Q: The target is a nucleotidyltransferase domain-containing protein from Hyphomicrobiales, possibly just one domain of it: MSASKASTADLYAPPDDVAVNQAIEEYARAVREVYGPRVKGVYLFGSRARGDHTPASDADIAVVLDDGNWRNWTEIKRLTDIAYDLLVETGADVEAWPVRVSEWKDPACHQNPDLVRRMQRDQRPVGSQDG

The starting design is a minibinder of 94 residues: MSKKEKLKKIVKKLLEMAEEMLENIETTPDEEMEERIKKLEELSEKDFPLAKKVAKVMSLKKENYPSPQEYQYVILKKLLPIFKKRLKFLESQD

Predicted starting complex, target first:
């Protein structure tokens, strides 16, 4: 994108797929840094995982975390703040969803089971999985 | 006032509104926040490129979030950089 203009019709020219894929990897890395061993998986799902996305499509990310006494507000805020930094730096629009590992294993326990089932159906692991 | 200066004023107001809403999100009733978000969307329609980006953010499905507060936070955090970048662009045309 030219430094002179994000133009008249679109404030952010969307990043290309290579740049978004790099941002997804960077997001997963940042999440693992913040949460450490609490992270049980980081998965791309939705249109980008299925390959039917457009350049403007969000990158939907499921962040599977240890159960425990965490609040949705705390985790959604934290994951969203990481995504905000990435959006500012790269233009990549990440939408992240914390999911308890118990609810990942049994979607019927989740408040929105169909969402978790979609995550699992589409899922592609992202970020480093090294131990 | 020129068109550019009118647009800058609108975008500055949008940014101020979004920042204040984020600052007060934990203490503002859900109905009031919903009305303020509608006002942000309506005001953004005065700047067509901005309106397009805001509409995309507003397409996020409220029912996918555990409560209105989480939805509101995500919406505002996505809008904030859009408003900041639009303002920077308009200012670079001085």
């Amino acid at each position: 994108m030219s430094a002179s203009k994000a133009s008249t019709a679109d404030l952010y020219a969307p990043p290309d797929d290579v740049a978004v894929n790099q941002a997804i990897e960077e997001y997963a890395r940042a999440v693992r840094e913040v949460y450490g061993p609490r992270v049980k998986g980081v998965y791309l799902f939705g249109s980008r995982a299925r390959g039917d996305h457009t350049p403007a499509s969000d990158a939907d990310i499921a962040v599977v975390l240890d159960d425990g006494n965490w609040r949705n507000w705390t985790e959604i805020k934290r994951l969203t703040d990481i995504a905000y930094d990435l959006l500012v730096e790269t233009g990549a629009d990440v939408e992240a969803w914390p999911v308890r590992v118990s609810e990942w294993k049994d979607p019927a326990c989740h408040q929105n089971p169909d969402l978790v089932r979609r995550m699992q159906r589409d899922q592609r692991p992202v970020g480093s999985q090294d131990g | 006032m020129s068109k550019k200066e009118k647009l800058k004023k609108i975008v500055k107001k949008l940014l101020e509104m979004a920042e204040e809403m984020l600052e007060n999100i934990e203490t503002t009733p859900d109905e009031e926040m919903e009305e303020r978000i509608k006002k942000l969307e309506e005001l953004s329609e005065k700047d067509f490129p901005l309106a397009k980006k805001v509409a995309k953010v507003m397409s996020l499905k409220k029912e996918n979030y555990p409560s209105p507060q989480e939805y509101q936070y995500v919406i505002l955090k996505k809008l904030l950089p859009i408003f900041k970048k639009r303002l920077k662009f308009l200012e670079s045309q001085d």

How does it sit on the target?

A: Mainly through its fourth helix, where Glu70, Tyr73, Lys77, Leu80 and Pro81 lie along a helical stretch of the target from Trp73 to Leu87. Just before that helix, the binder's loop residues Asn64 and Tyr65 rest against target Trp97. Its third helix reaches target Tyr12 and Ala56, while its Ile25 and Glu26 help cover target Trp73. All the structures and effects described here are computed predictions about the interface, and none is measured.

Q: What does the first round's mutation, Lys78Tyr in the fourth helix, do?

A: It is predicted to destabilize the complex severely. Binder Lys78 forms a salt bridge with target Asp93, whereas the tyrosine variant cannot be placed reliably on the target at all. A rigid aromatic ring may not fit here, though there are no new contacts to check that against. The starting design stays.

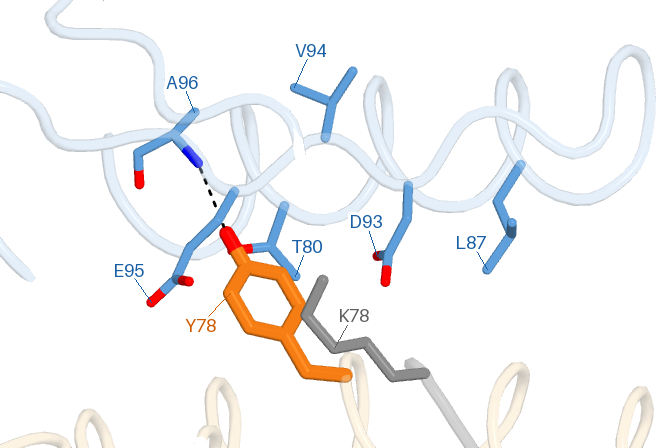
Lys78Tyr is shown with the old side chain in gray, the new one in orange, and target residues including Asp93 and Glu95 in blue. Throughout, dashed lines are the polar contacts of just the one model drawn; the discussion ignores those that don't recur across predictions.

Q: What about Asn64Met, in the loop before that helix?

A: This is a better predicted binder. Asparagine lies against target Trp97, and methionine keeps that contact while also reaching target Leu115. A longer, flexible, nonpolar side chain probably suits these two hydrophobic neighbors better than a short polar amide does. The variant becomes the best design so far.

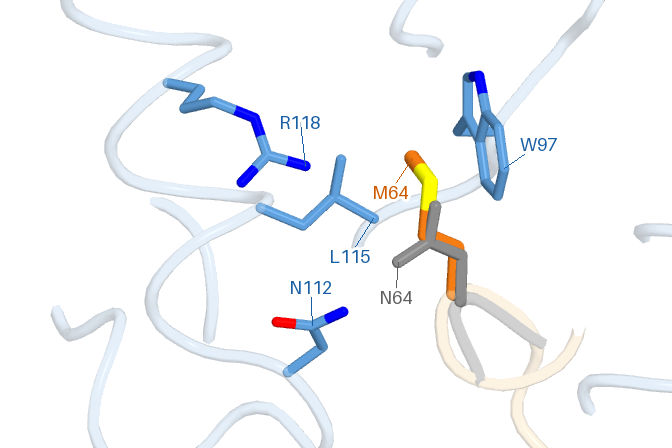
Asn64Met is shown with target Trp97, Asn112, Leu115 and Arg118.

Q: And if that position changes again, with Met64Asp?

A: The predicted effect is strongly negative. Aspartate still touches target Trp97 and gains a salt bridge with target Arg118, but it loses Leu115. The likely lesson is that an ion pair need not repay the loss of hydrophobic contact and the cost of drawing a charge partly out of water. Met64 is kept.

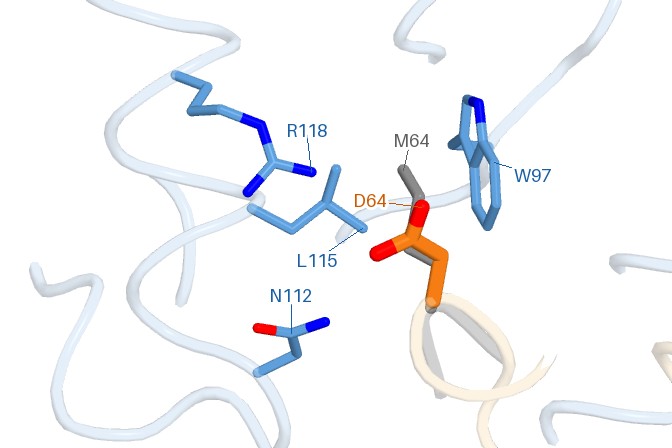
Met64Asp appears among target Trp97, Asn112, Leu115 and Arg118.

Q: How does Tyr65Thr fare, one step along the loop?

A: Predicted binding is about the same as for the best design so far. Binder Tyr65 hydrogen bonds to target Glu95 and leans on Trp97, and threonine retains only the latter contact. Meanwhile binder Met64 reaches target Phe45 and binder Ile82 meets target Tyr12, which may compensate, although binder Pro66 leaves target Asn72. Tyr65 remains.

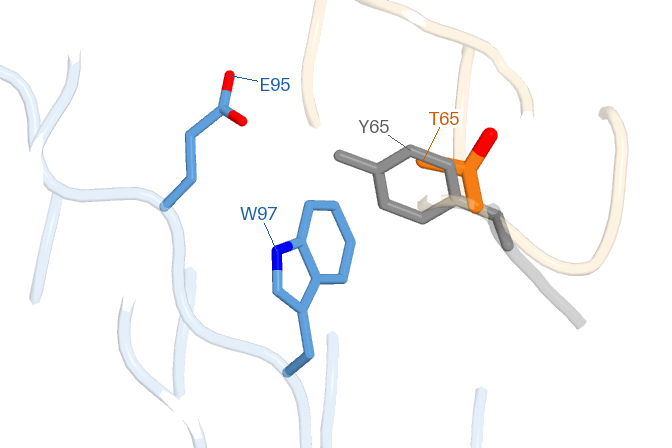
Tyr65Thr is drawn beside target Glu95 and Trp97.

Q: What happens with Lys84Val, in the fourth helix?

A: The predicted effect is neutral. The binder's lysine hydrogen bonds to target Tyr84, while the short valine finds no lasting partner. Binder Pro81 also picks up target Val88. The hydrogen bond may be worth little, as is common where water competes for the same groups. The mutation is not carried forward.

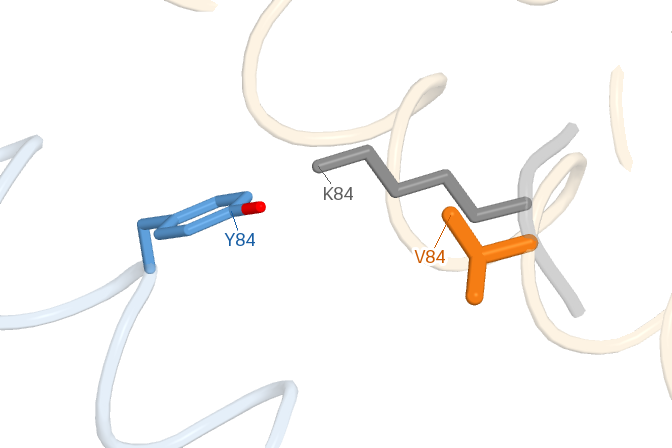
The binder's Lys84Val is shown next to the target's Tyr84.

Q: And Leu50Val/Lys88Phe, in the third and fourth helices?

A: Together they leave predicted binding essentially unchanged. Binder Leu50 only grazes target Tyr12, and valine gives up even that. At binder position 88, neither lysine nor phenylalanine engages the target consistently. Binder Pro81 again gains target Val88, but the mutated sites seem too peripheral to matter, and neither change is kept.

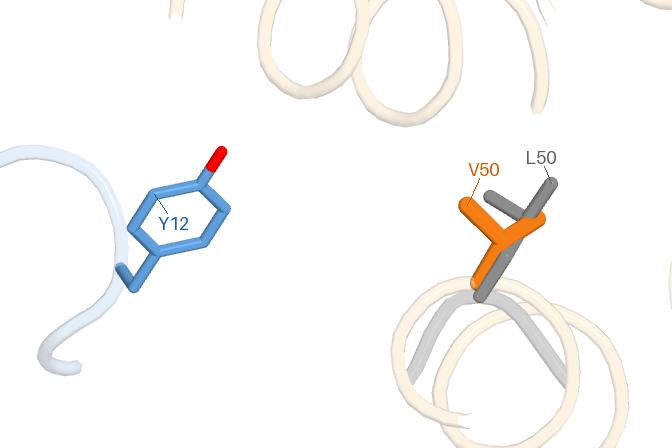
Leu50Val is shown near target Tyr12.

Q: Back in the loop, what does Tyr65Leu do?

A: It is predicted to bind about as well as the best design so far. Leucine cannot hydrogen bond to target Glu95, but it sits against target Ile76 and Trp97. Binder Pro66 loses Ile76, so that contact in effect changes hands. Gains elsewhere, including a salt bridge from binder Glu63 to target Arg118, bring no net advantage, and Tyr65 stays.

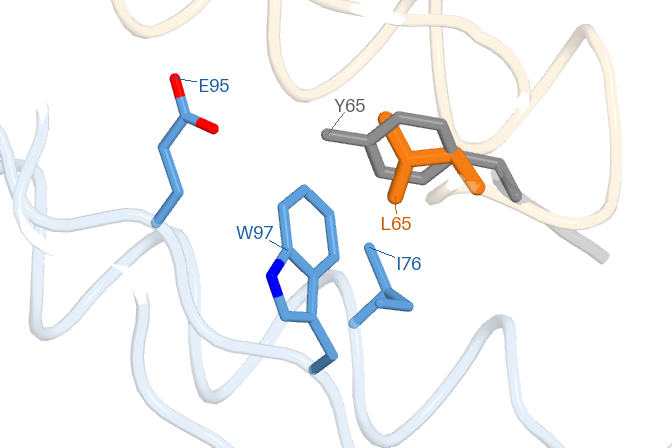
Tyr65Leu is drawn with target Ile76, Glu95 and Trp97.

Q: What comes of Pro81Tyr, in the fourth helix?

A: It is predicted to stabilize the complex. Proline contacts target Tyr84 and Leu87, while tyrosine lies against target Leu87 and Val88. The larger ring may cover this hydrophobic patch more fully. Replacing proline also restores a backbone hydrogen bond donor, which could steady the helix. Tyr81 joins Met64 in the best design so far.

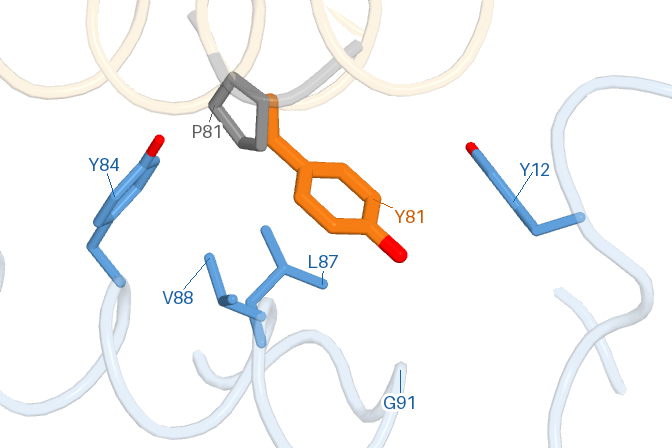
Pro81Tyr is shown with target residues including Tyr84, Leu87 and Val88.

Q: And Tyr73His, earlier in the same helix?

A: That variant is a far poorer predicted binder. Binder Tyr73 nestles among target Trp73, Lys77, Thr80 and Asp81, and hydrogen bonds to Asp81. With histidine, no dependable bound arrangement emerges. Presumably the smaller, more polar ring cannot both fill that space and reach the aspartate. Tyr73 is retained.

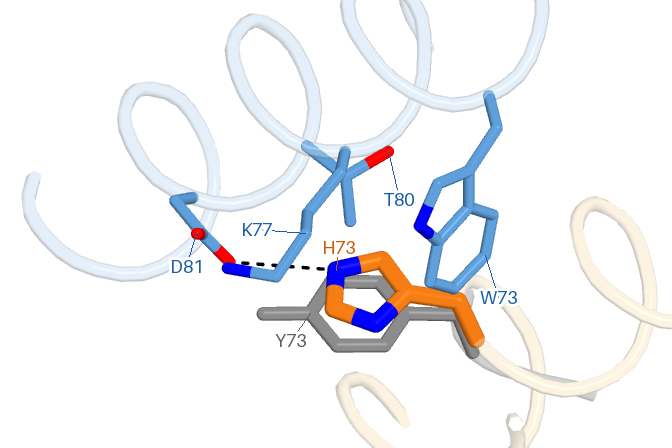
Tyr73His appears with target Trp73, Lys77, Thr80 and Asp81.

Q: What does the loop pair Tyr65Trp/Pro66Tyr do?

A: It makes no appreciable difference to predicted binding. Tryptophan touches target Ile76, Glu95 and Trp97 without the old hydrogen bond to Glu95. Tyr66 keeps proline's contacts with target Asn72 and Ile76, reaches Trp97, and adds hydrogen bonds to Pro98, His110 and Gln111. However, binder Lys53 and Lys56 let go of target Tyr12 and Ala56, so gains in the loop may be offset elsewhere. The pair is set aside.

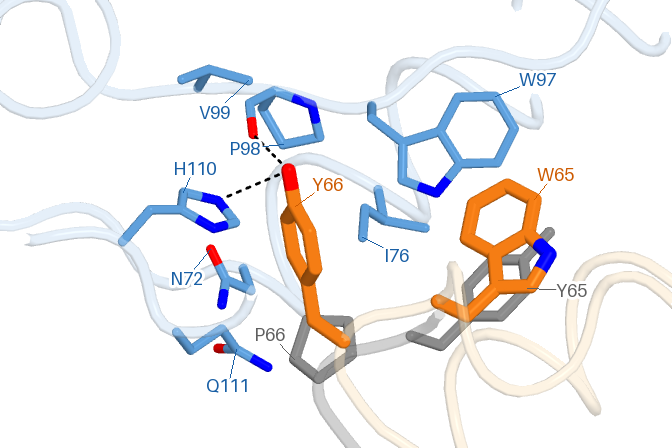
Tyr65Trp/Pro66Tyr is shown with target residues including Ile76, Trp97, Pro98, His110 and Gln111.

Q: How does Lys78Ile turn out, in the fourth helix?

A: The predicted stability of the complex hardly moves. In the best design so far, binder Lys78 forms salt bridges with target Asp93 and Glu95, and isoleucine merely brushes both. New contacts, such as a salt bridge from binder Glu26 to target Lys77, may make up the difference. The charge therefore looks dispensable, which suggests that tyrosine's earlier problem is size or shape. Lys78 stays.

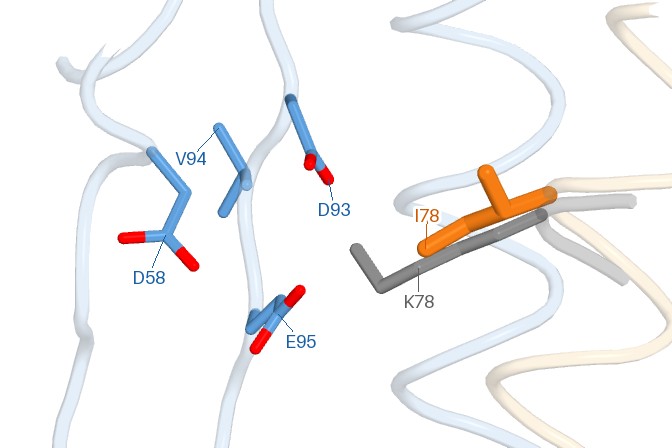
Lys78Ile is drawn with target Asp58, Asp93, Val94 and Glu95.

Q: What about Ile25Asp/Leu80Glu, in an early loop and the fourth helix?

A: This design is predicted to bind much worse. Aspartate still touches target Trp73, as isoleucine does, but glutamate keeps little of leucine's contact with target Tyr84. Binder Lys77 also loses its salt bridge to target Asp81. Both mutations put a charge where a nonpolar side chain meets an aromatic ring, so either or both could be responsible. Neither is kept.

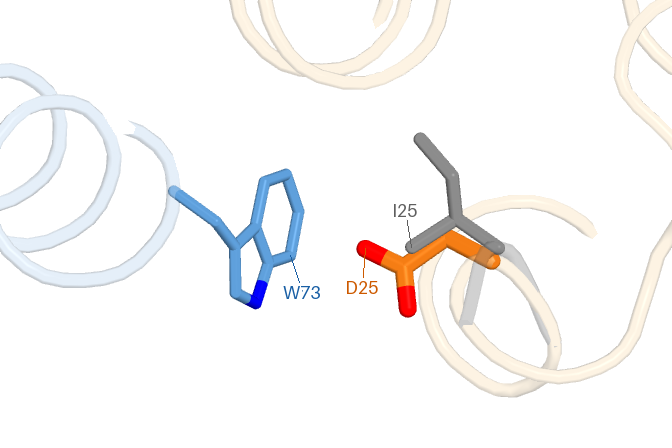
Ile25Asp is shown beside target Trp73.

Q: And Leu80Phe on its own?

A: It comes out level with the best design so far in predicted binding. Phenylalanine rests on target Tyr84 just as leucine does, suggesting that either hydrophobic side chain serves. Extra backbone hydrogen bonds from binder Glu63 and Met64 to target Asn112 and Trp97 do not shift the result. Leu80 remains.

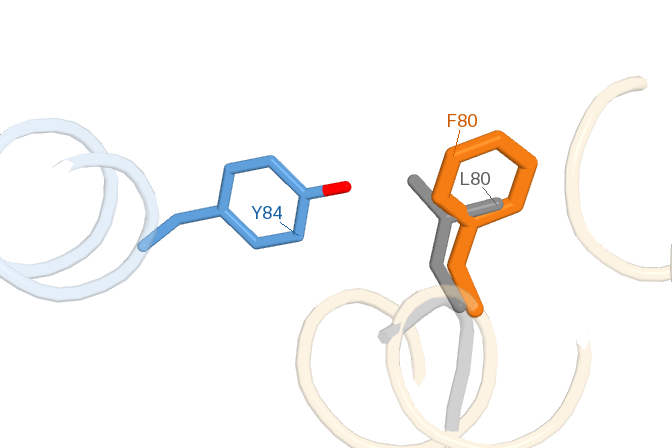
Leu80Phe is drawn next to target Tyr84.

Q: What is the effect of Leu60Val/Pro66Gly, both in the loop before the fourth helix?

A: The predicted effect is positive. The mutated residues' own contacts do not explain it, since both shrink. Leu60 skims target Asp58 and Glu95, and valine only Glu95. Glycine gives up proline's contacts with target Asn72 and Ile76 and just grazes Gln111. The loop may instead settle more favorably, as binder Glu63 gains a backbone hydrogen bond to target Asn112 and binder Met64 reaches target Phe45, though both contacts also appear in neutral rounds. Neither mutation can be credited alone, and both enter the best design so far.

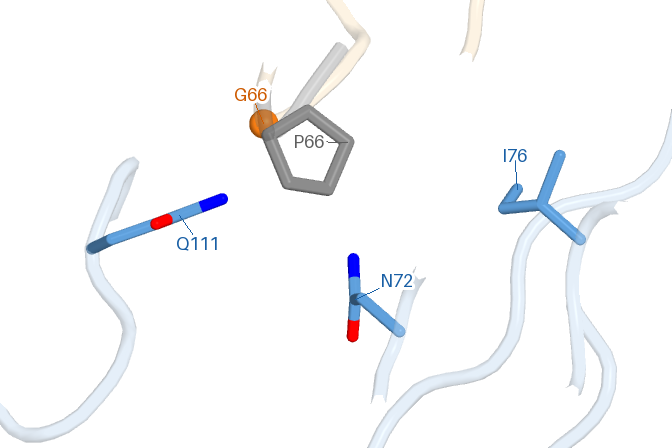
Pro66Gly is shown with target Asn72, Ile76 and Gln111.

Q: How about Glu70Arg, near the start of the fourth helix?

A: It is predicted to destabilize the complex greatly. Binder Glu70 fits against target Asn72, Trp73 and Ile76 and hydrogen bonds to the backbone of Trp73. Arginine keeps Ile76 but turns toward target Trp97 and the backbone of Ala96, while binder Glu63 and Met64 lose their backbone hydrogen bonds to the target. The long, positive side chain seems both to abandon an anchor and to disturb the loop. Glu70 is kept.

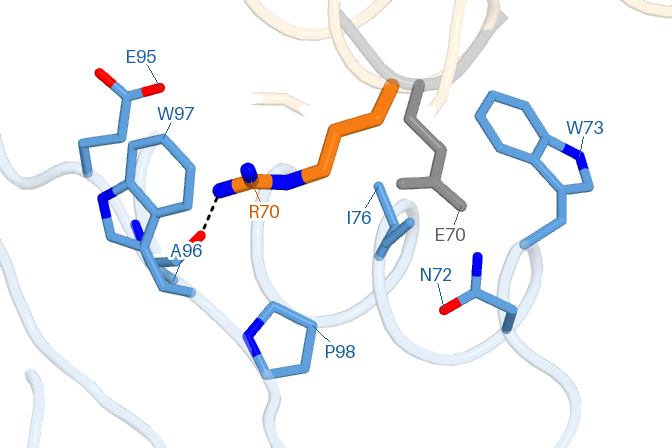
Glu70Arg appears with target residues including Asn72, Trp73, Ile76, Ala96 and Trp97.

Q: What does Lys56Ile do in the third helix?

A: Predicted binding stays much the same. The binder's lysine touches target Ala56 and hydrogen bonds to its backbone, whereas isoleucine makes no persistent contact. Binder Pro49 and Ile82 pick up target Thr8 and Tyr12, perhaps balancing the loss. The mutation is not adopted.

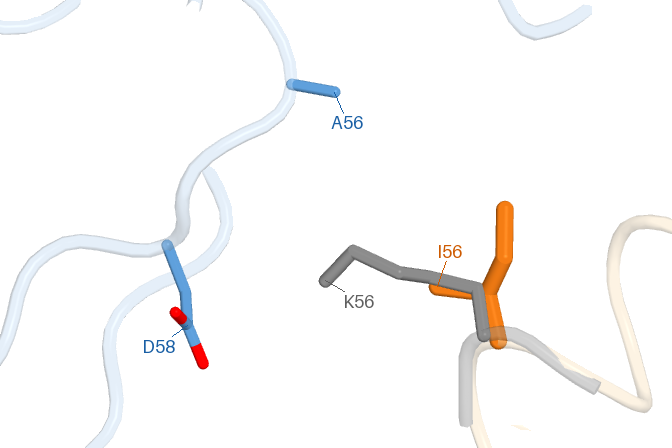
Lys56Ile is shown with target Ala56 and Asp58.

Q: Which design is best overall?

A: The one carrying Leu60Val/Asn64Met/Pro66Gly/Pro81Tyr. It is predicted to bind far better than the starting design, and its interface is modelled with confidence. Its sequence is: MSKKEKLKKIVKKLLEMAEEMLENIETTPDEEMEERIKKLEELSEKDFPLAKKVAKVMSVKKEMYGSPQEYQYVILKKLLYIFKKRLKFLESQD

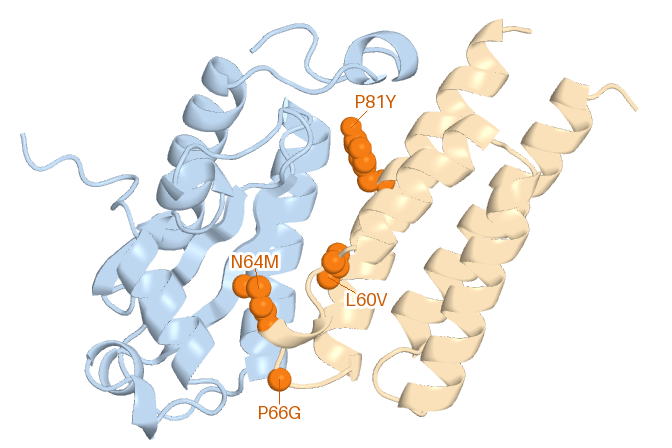
The whole final complex is shown with the target in pale blue, the binder in pale orange, and the side chains that differ from the start as orange spheres.

Q: So what does this target want from a binder?

A: The predictions favor a helix laid along the target from Trp73 to Val88. It is anchored by a glutamate at binder position 70, which bonds to the target's backbone, and a tyrosine at 73, which combines broad packing with a hydrogen bond to target Asp81. Farther along, they favor leucine or phenylalanine at binder position 80 against target Tyr84, and tyrosine over proline at 81 against target Leu87 and Val88.

In the binder's loop, they favor nonpolar methionine at 64, among target Phe45, Trp97 and Leu115, along with the smaller Val60 and Gly66 taken as a pair. Binder position 65 accepts varied side chains, all of which touch target Trp97, and the polar contacts of binder Lys56, Lys78 and Lys84 can each be given up at little predicted cost.

The changes to avoid in the binder are aspartate at 64, arginine at 70, histidine at 73, tyrosine at 78, and acidic residues at 25 and 80 together. An added salt bridge or hydrogen bond does not by itself improve predicted binding, which seems to depend more on keeping the anchors and covering the target's hydrophobic patches.